Interviewer: A lysine on one strand of the target, a PqqD family protein from Mucilaginibacter, sits between two aspartates of our nanobody. Both chains are numbered sequentially.

The target: MEPFLLNVGKRTYKVIPSVTNQTTFSVINYSSFYTIARLTEGYWEIVEHRFGDHSIPLQEIGRHIEEHCKLS

The starting nanobody: EVQLVESGGGTVQPGGSLRLSCEVSGTTFSKWVTGWDRQAPGKQRELVATILIGGPIVYADSVKGRFAISRDKDKNTVYLEMNNLKPEDTAVYYCDVFRDGDGDDPAEASWGQGTQVTVSS

This is the structural model for those sequences.
């Protein structure tokens, strides 16, 4: 799956799926990098955060990923 | 309109080195997150390296210590130096740029056509 953009709130995020068959995604805003993981439907956690503000609308970003990638 | 041209790909033996270049035109370079993704045959596209606004650099775990990303603002060019190449690095490498929205300007992203890197096994 190709990388894609999500608009959530006032911010835009670039989302890159993991190379593995895991439910992990790299999420980049212009100043910060996150690795997030889907633990179960509708519930996401931050696995790694680098640089910048560490506060993001995690569960809303997760919902948009589920819709874009058609995860169930 | 933002345009990207990747170059520097090719075929090398395991342990070899390549330097990829991505020339970016049509924009001011300082507001863009720049980086490289790759896609191996039959696999999903994956992050390789990214330079964030302000200069912080992120690498995929699989390339840490072997690859180095940089950029030259005067040439509007992003580079990826690849060392100690392995067959698993065989892929099409895409330069990418991304800018968050800014008042009247929407967020924008662009990818190049890709440059093939082949590491013979």
């Amino acid at each position: 799956m190709e990388p894609f953009l999500l608009n959530v709130g006032k911010r835009t995020y670039k989302v890159i799926p993991s190379v593995t068959n895991q439910t992990t995604f790299s999420v980049i805003n212009y100043s910060s990098f996150y690795t997030i993981a889907r633990l179960t439907e509708g519930y996401w956690e931050i696995v790694e955060h680098r640089f910048g503000d560490h506060s993001i609308p995690l569960q809303e970003i997760g919902r948009h990923i589920e819709e874009h990638c058609k995860l169930s | 309109e933002v345009q990207l041209v990747e170059s520097g790909g090719g075929t090398v033996q395991p342990g070899g080195s390549l330097r990829l270049s991505c020339e970016v035109s049509g924009t001011t370079f300082s507001k863009w997150v720049t980086g490289w993704d790759r896609q191996a045959p039959g696999k999903q596209r994956e992050l390789v390296a990214t330079i964030l606004i302000g200069g912080p650099i992120v690498y995929a775990d699989s390339v840490k210590g072997r690859f180095a990303i940089s950029r030259d603002k005067d040439k509007n060019t992003v580079y990826l130096e690849m060392n100690n190449l392995k067959p698993e690095d065989t892929a099409v490498y895409y330069c990418d740029v991304f800018r968050d929205g800014d008042g009247d300007d929407p967020a924008e992203a662009s990818w190049g056509q890709g440059t093939q890197v082949t590491v013979s096994s």

What are we judging by?

Designer: The complexes are modeled and the binding outcomes predicted, with nothing measured. That lysine, K14, forms salt bridges with the binder's framework D37 and CDR3 D96. CDR2 rests against the target's Y30 and F51.

Interviewer: Is I53M/D96W worth keeping?

Designer: No, predicted binding declines. The binder's I53 packs against the target's Y30, with a hydrogen bond between their backbones. Tryptophan cannot replace D96's salt bridge, a plausible cost, but the mutant has no reliable pose to examine.

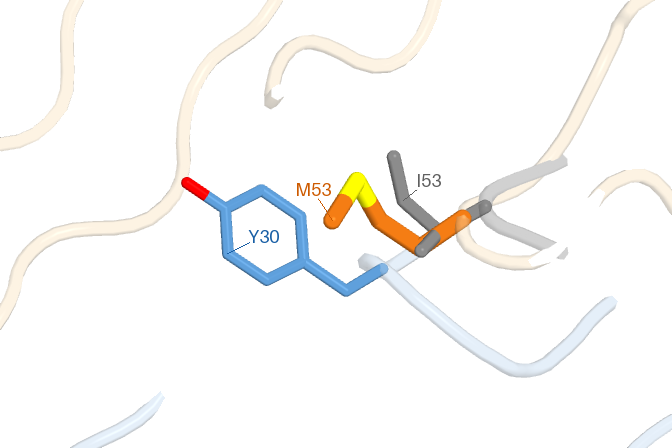
I53M beside Y30, with the old side chain gray, the new one orange and target residues blue. Each close-up shows one of several predicted models, with close polar atoms joined by dashes; only those that persist from model to model count as bonds in the text.

Interviewer: How does L52A/Y59M compare in affinity?

Designer: It is predicted to fall short. In CDR2, L52 nestles against the target's S31, S32 and F51, while Y59 only grazes R50. Alanine may leave a gap, though the mutant's placement is uncertain.

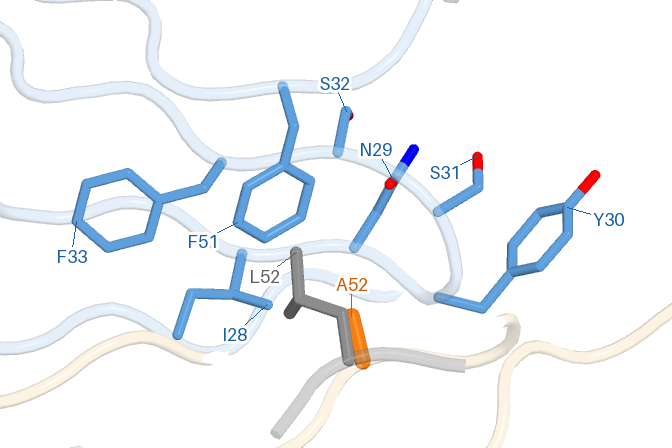
L52A near the target's S31, S32 and F51.

Interviewer: Does D96R/E108F make the binder less sticky?

Designer: Yes, in the model. CDR3's E108 hardly reaches the target's L5, so it has little contact to lose. Arginine at 96 would face K14 with a like charge. No dependable pose emerges, so repulsion is an inference.

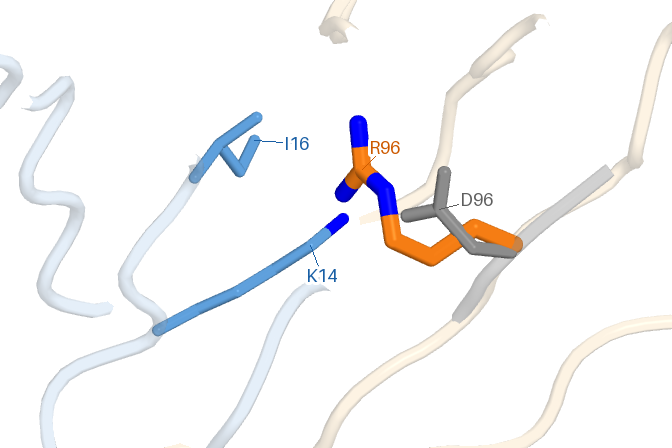
D96R laid onto the earlier pose, near the target's K14 and I16.

Interviewer: Would L52I/A107L be worth adopting?

Designer: No, computed binding drops. Isoleucine branches closer to the backbone than L52, and leucine adds bulk where CDR3's A107 meets the target's T12. Either could spoil the fit; the new contacts are unresolved.

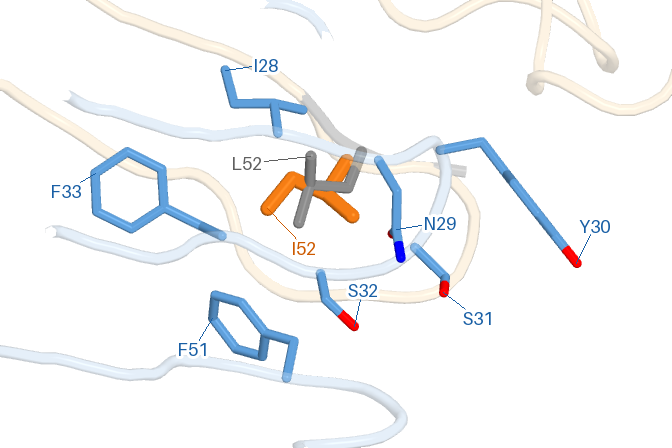
L52I laid onto the earlier pose, near the target's S31, S32 and F51.

Interviewer: Where does L52R/D100Y stand?

Designer: Below the starting design in predicted affinity. CDR3's D100 pairs with the target's R11 and hydrogen-bonds to T12. Tyrosine removes that charge, while arginine puts one into L52's packing site. Both look costly, but the model cannot place this mutant with confidence.

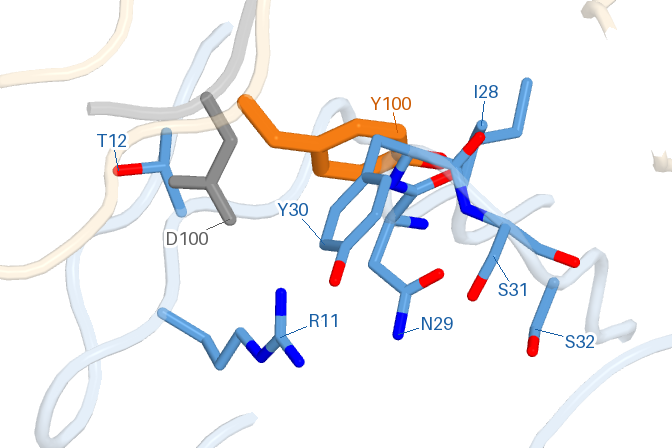
D100Y laid onto the earlier pose, near the target's R11 and T12.

Interviewer: Is T50K/V58I less sticky?

Designer: Yes, it is expected to be. In CDR2, T50 brushes the target's I28, and V58 lies against F33 and F51. Lysine may suit that greasy surface poorly, or isoleucine may crowd it. Without a trustworthy pose, I cannot separate them.

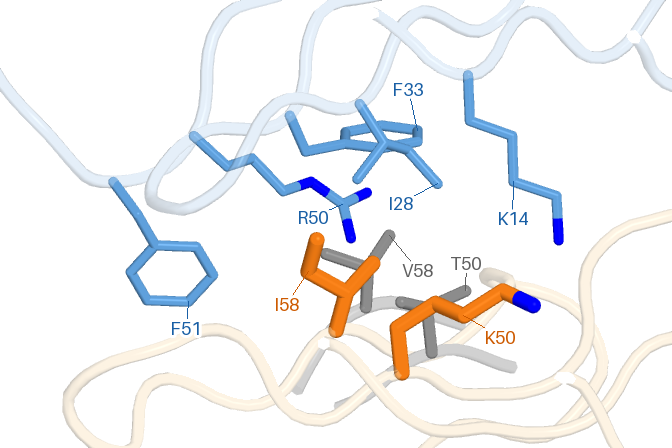
T50K/V58I near the target's I28, F33 and F51.

Interviewer: Should we keep L52P/D96S?

Designer: No, modeled binding weakens. Proline constrains the backbone where L52 packs, and serine gives up a salt bridge to the target's K14. The pose is unsettled, so the starting sequence remains the working design without a clear culprit.

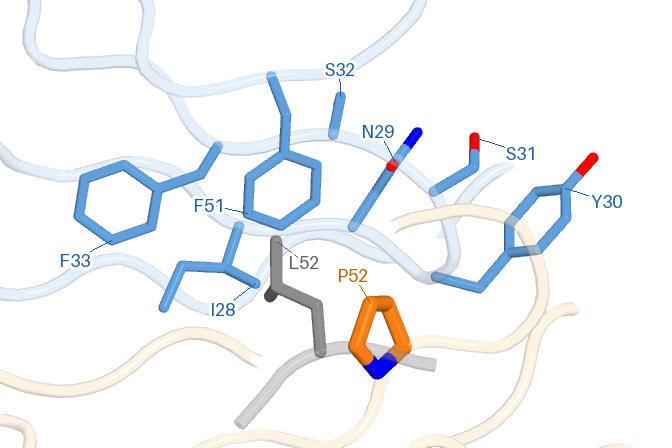
L52P near the target's S31, S32 and F51.

Interviewer: How does I53V/P56N compare?

Designer: Its predicted affinity is far higher, and it becomes the working design. V53 keeps the packing and backbone bond with the target's Y30, and N56 touches F51 as proline did. The binder's L47 and F98 gain contact with the target's I28. Perhaps a smaller side chain and a freer backbone let CDR2 settle, but neither mutation can take the credit alone.

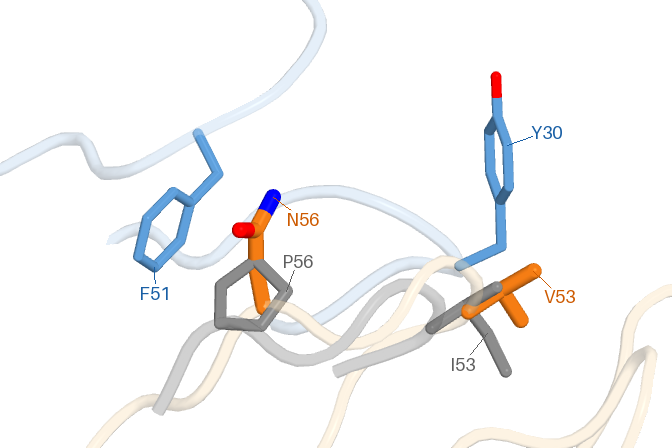
I53V/P56N beside the target's Y30 and F51.

Interviewer: Does adding G54Y/D96E reduce stickiness?

Designer: No, the prediction is stickier, so both carry forward. CDR2's G54 has no lasting contact, whereas tyrosine lies against the target's Y30 and S31. Glutamate, one carbon longer than aspartate, keeps the K14 salt bridge and also packs against that lysine. Either could help.

Elsewhere, the binder's R99 and G101 gain backbone hydrogen bonds to T12 and K10, and its Q44 reaches E2. Its R45, E46 and L47 lose contact with P3, V19 and I28, respectively.

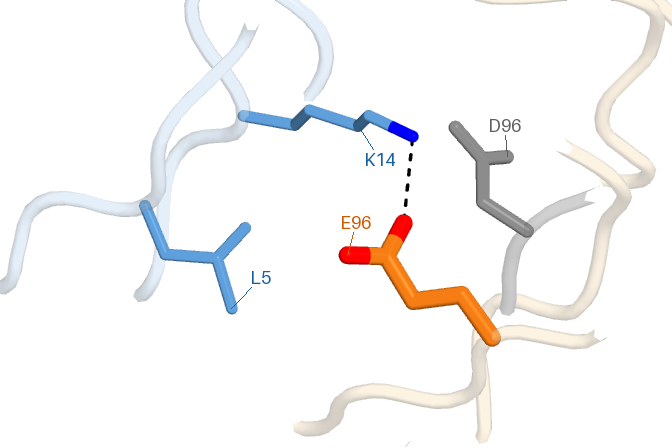
D96E near the target's L5 and K14.

Interviewer: Is Y54S/D100R worth keeping?

Designer: No, predicted binding falls sharply. Serine removes the ring lying on the target's Y30 and S31, and arginine would confront R11 with a like charge in place of a salt bridge. Both explanations are tentative, since no convincing pose forms.

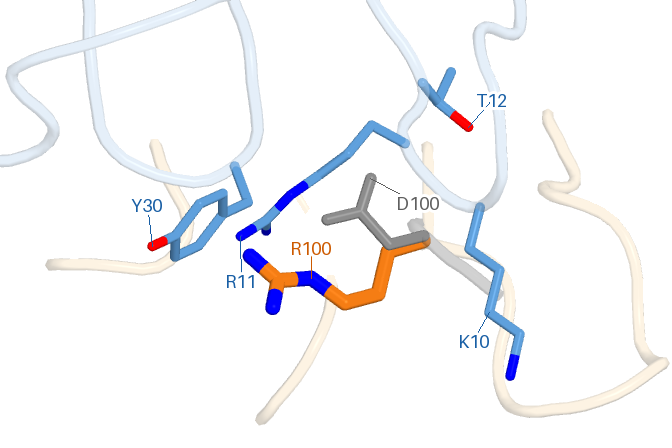
D100R laid onto the earlier pose, near the target's R11 and T12.

Interviewer: How does T50V/R99V measure up?

Designer: Far below the working design in computed affinity. V50 skims the target's I28 just as threonine does. V99 loses the backbone bond to T12, while the binder's G101 loses its bond to K10 and D100 its packing on R11. That suggests CDR3 shifts, although valine could in principle make the same backbone bond.

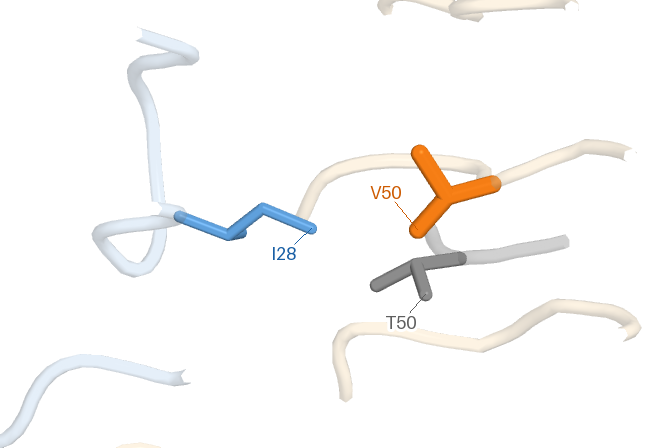
T50V beside the target's I28.

Interviewer: Is T50L/E96W less sticky?

Designer: Yes, much less in the model. L50 now packs against the target's I28 and F33. W96 still touches K14 but cannot form the salt bridge, and the binder's R99 and Q44 lose hydrogen bonds. The extra hydrophobic contact apparently does not compensate.

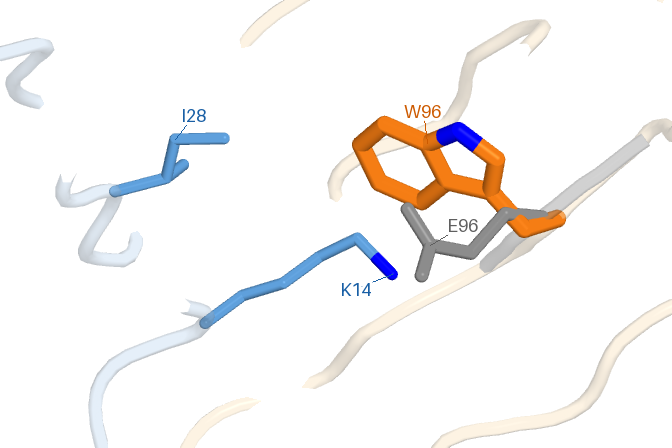
E96W near the target's K14 and I28, with the old binder laid onto the new pose.

Interviewer: Would you adopt L52W/D100S?

Designer: No, expected binding declines steeply. Tryptophan may be too large for leucine's place by the target's S31, S32 and F51, and serine lacks the charge to pair with R11. The model offers no firm pose to check either idea.

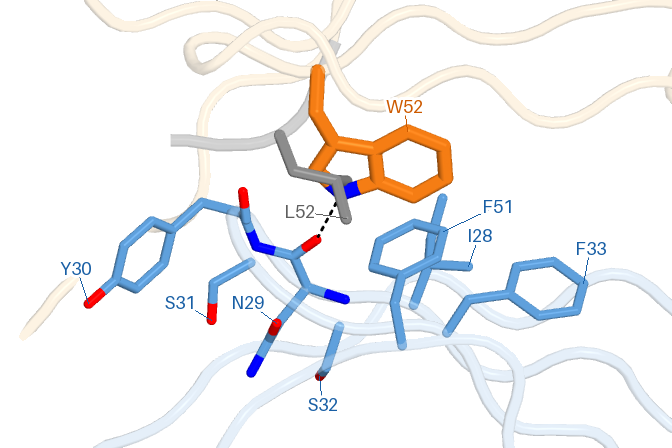
L52W near the target's S31, S32 and F51.

Interviewer: How does V53T/R99P compare?

Designer: It is predicted to bind far more weakly. T53 retains valine's contacts with the target's Y30 and adds a hydrogen bond to its backbone. But P99, lacking a backbone NH, loses the bond to T12, and the binder's G101 lets go of K10. As with R99V, a disturbed CDR3 is a plausible cause.

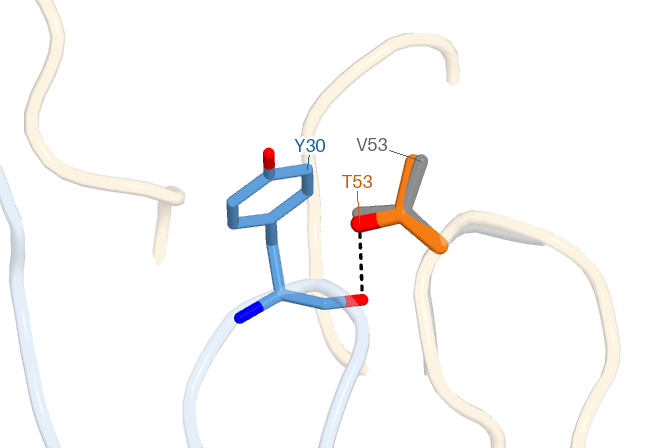
V53T beside the target's Y30.

Interviewer: Does I57M/G103H cost any stickiness?

Designer: No, it is about equally sticky in the model, and the working design stays. CDR2's I57 grazes the target's R50 and F51, and methionine only F51. In CDR3, H103 loses glycine's backbone bond to K10, which suggests that bond is dispensable.

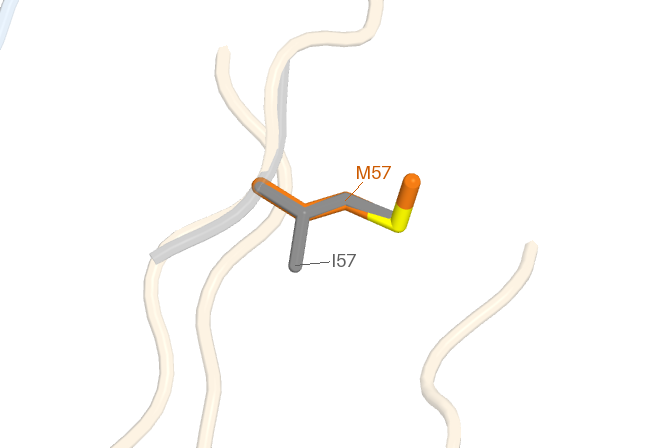
I57M, with no target residue close enough to be drawn.

Interviewer: Is L52M/N56P worth keeping?

Designer: No, predicted binding is much poorer. M52 keeps leucine's partners and adds the target's I28, Y30 and F33, while the restored P56 still touches F51. The binder's Y54 loses S31, but the contacts hardly explain so large a drop. Proline may stiffen CDR2 unhelpfully, or methionine may fit awkwardly.

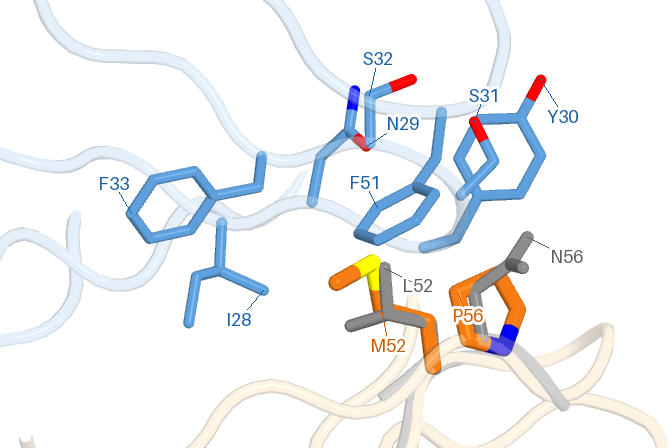
L52M/N56P near the target's I28, Y30, S31, F33 and F51.

Interviewer: Which design is best overall?

Designer: The one carrying I53V/G54Y/P56N/D96E. It is predicted to bind far better than the start, with moderate confidence in its interface.

Its sequence: EVQLVESGGGTVQPGGSLRLSCEVSGTTFSKWVTGWDRQAPGKQRELVATILVYGNIVYADSVKGRFAISRDKDKNTVYLEMNNLKPEDTAVYYCEVFRDGDGDDPAEASWGQGTQVTVSS

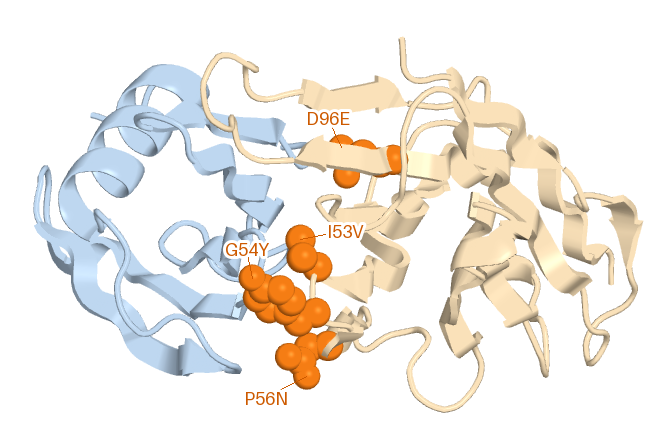
The final complex, with the target pale blue, the binder pale orange and side chains that differ from the start as orange spheres.

Interviewer: What does this target want from a binder?

Designer: The predictions favor acids facing its basic residues: the binder's D37 and E96 at K14, and D100 at R11. Nearby, F98 covers the target's L5, T12 and K14, while R99 and G101 make backbone bonds to T12 and K10.

In CDR2, they favor leucine at 52, compact valine at 53, tyrosine at 54 and asparagine at 56, against the target's Y30, S31, S32 and F51, with V58 on I28 and F33.

Because the mutations come in pairs, individual preferences remain inferences. Still, the predictions argue against removing the negative charge at 96 or 100, replacing L52 or T50, or putting valine or proline at 99. Added packing alone does not ensure better predicted binding.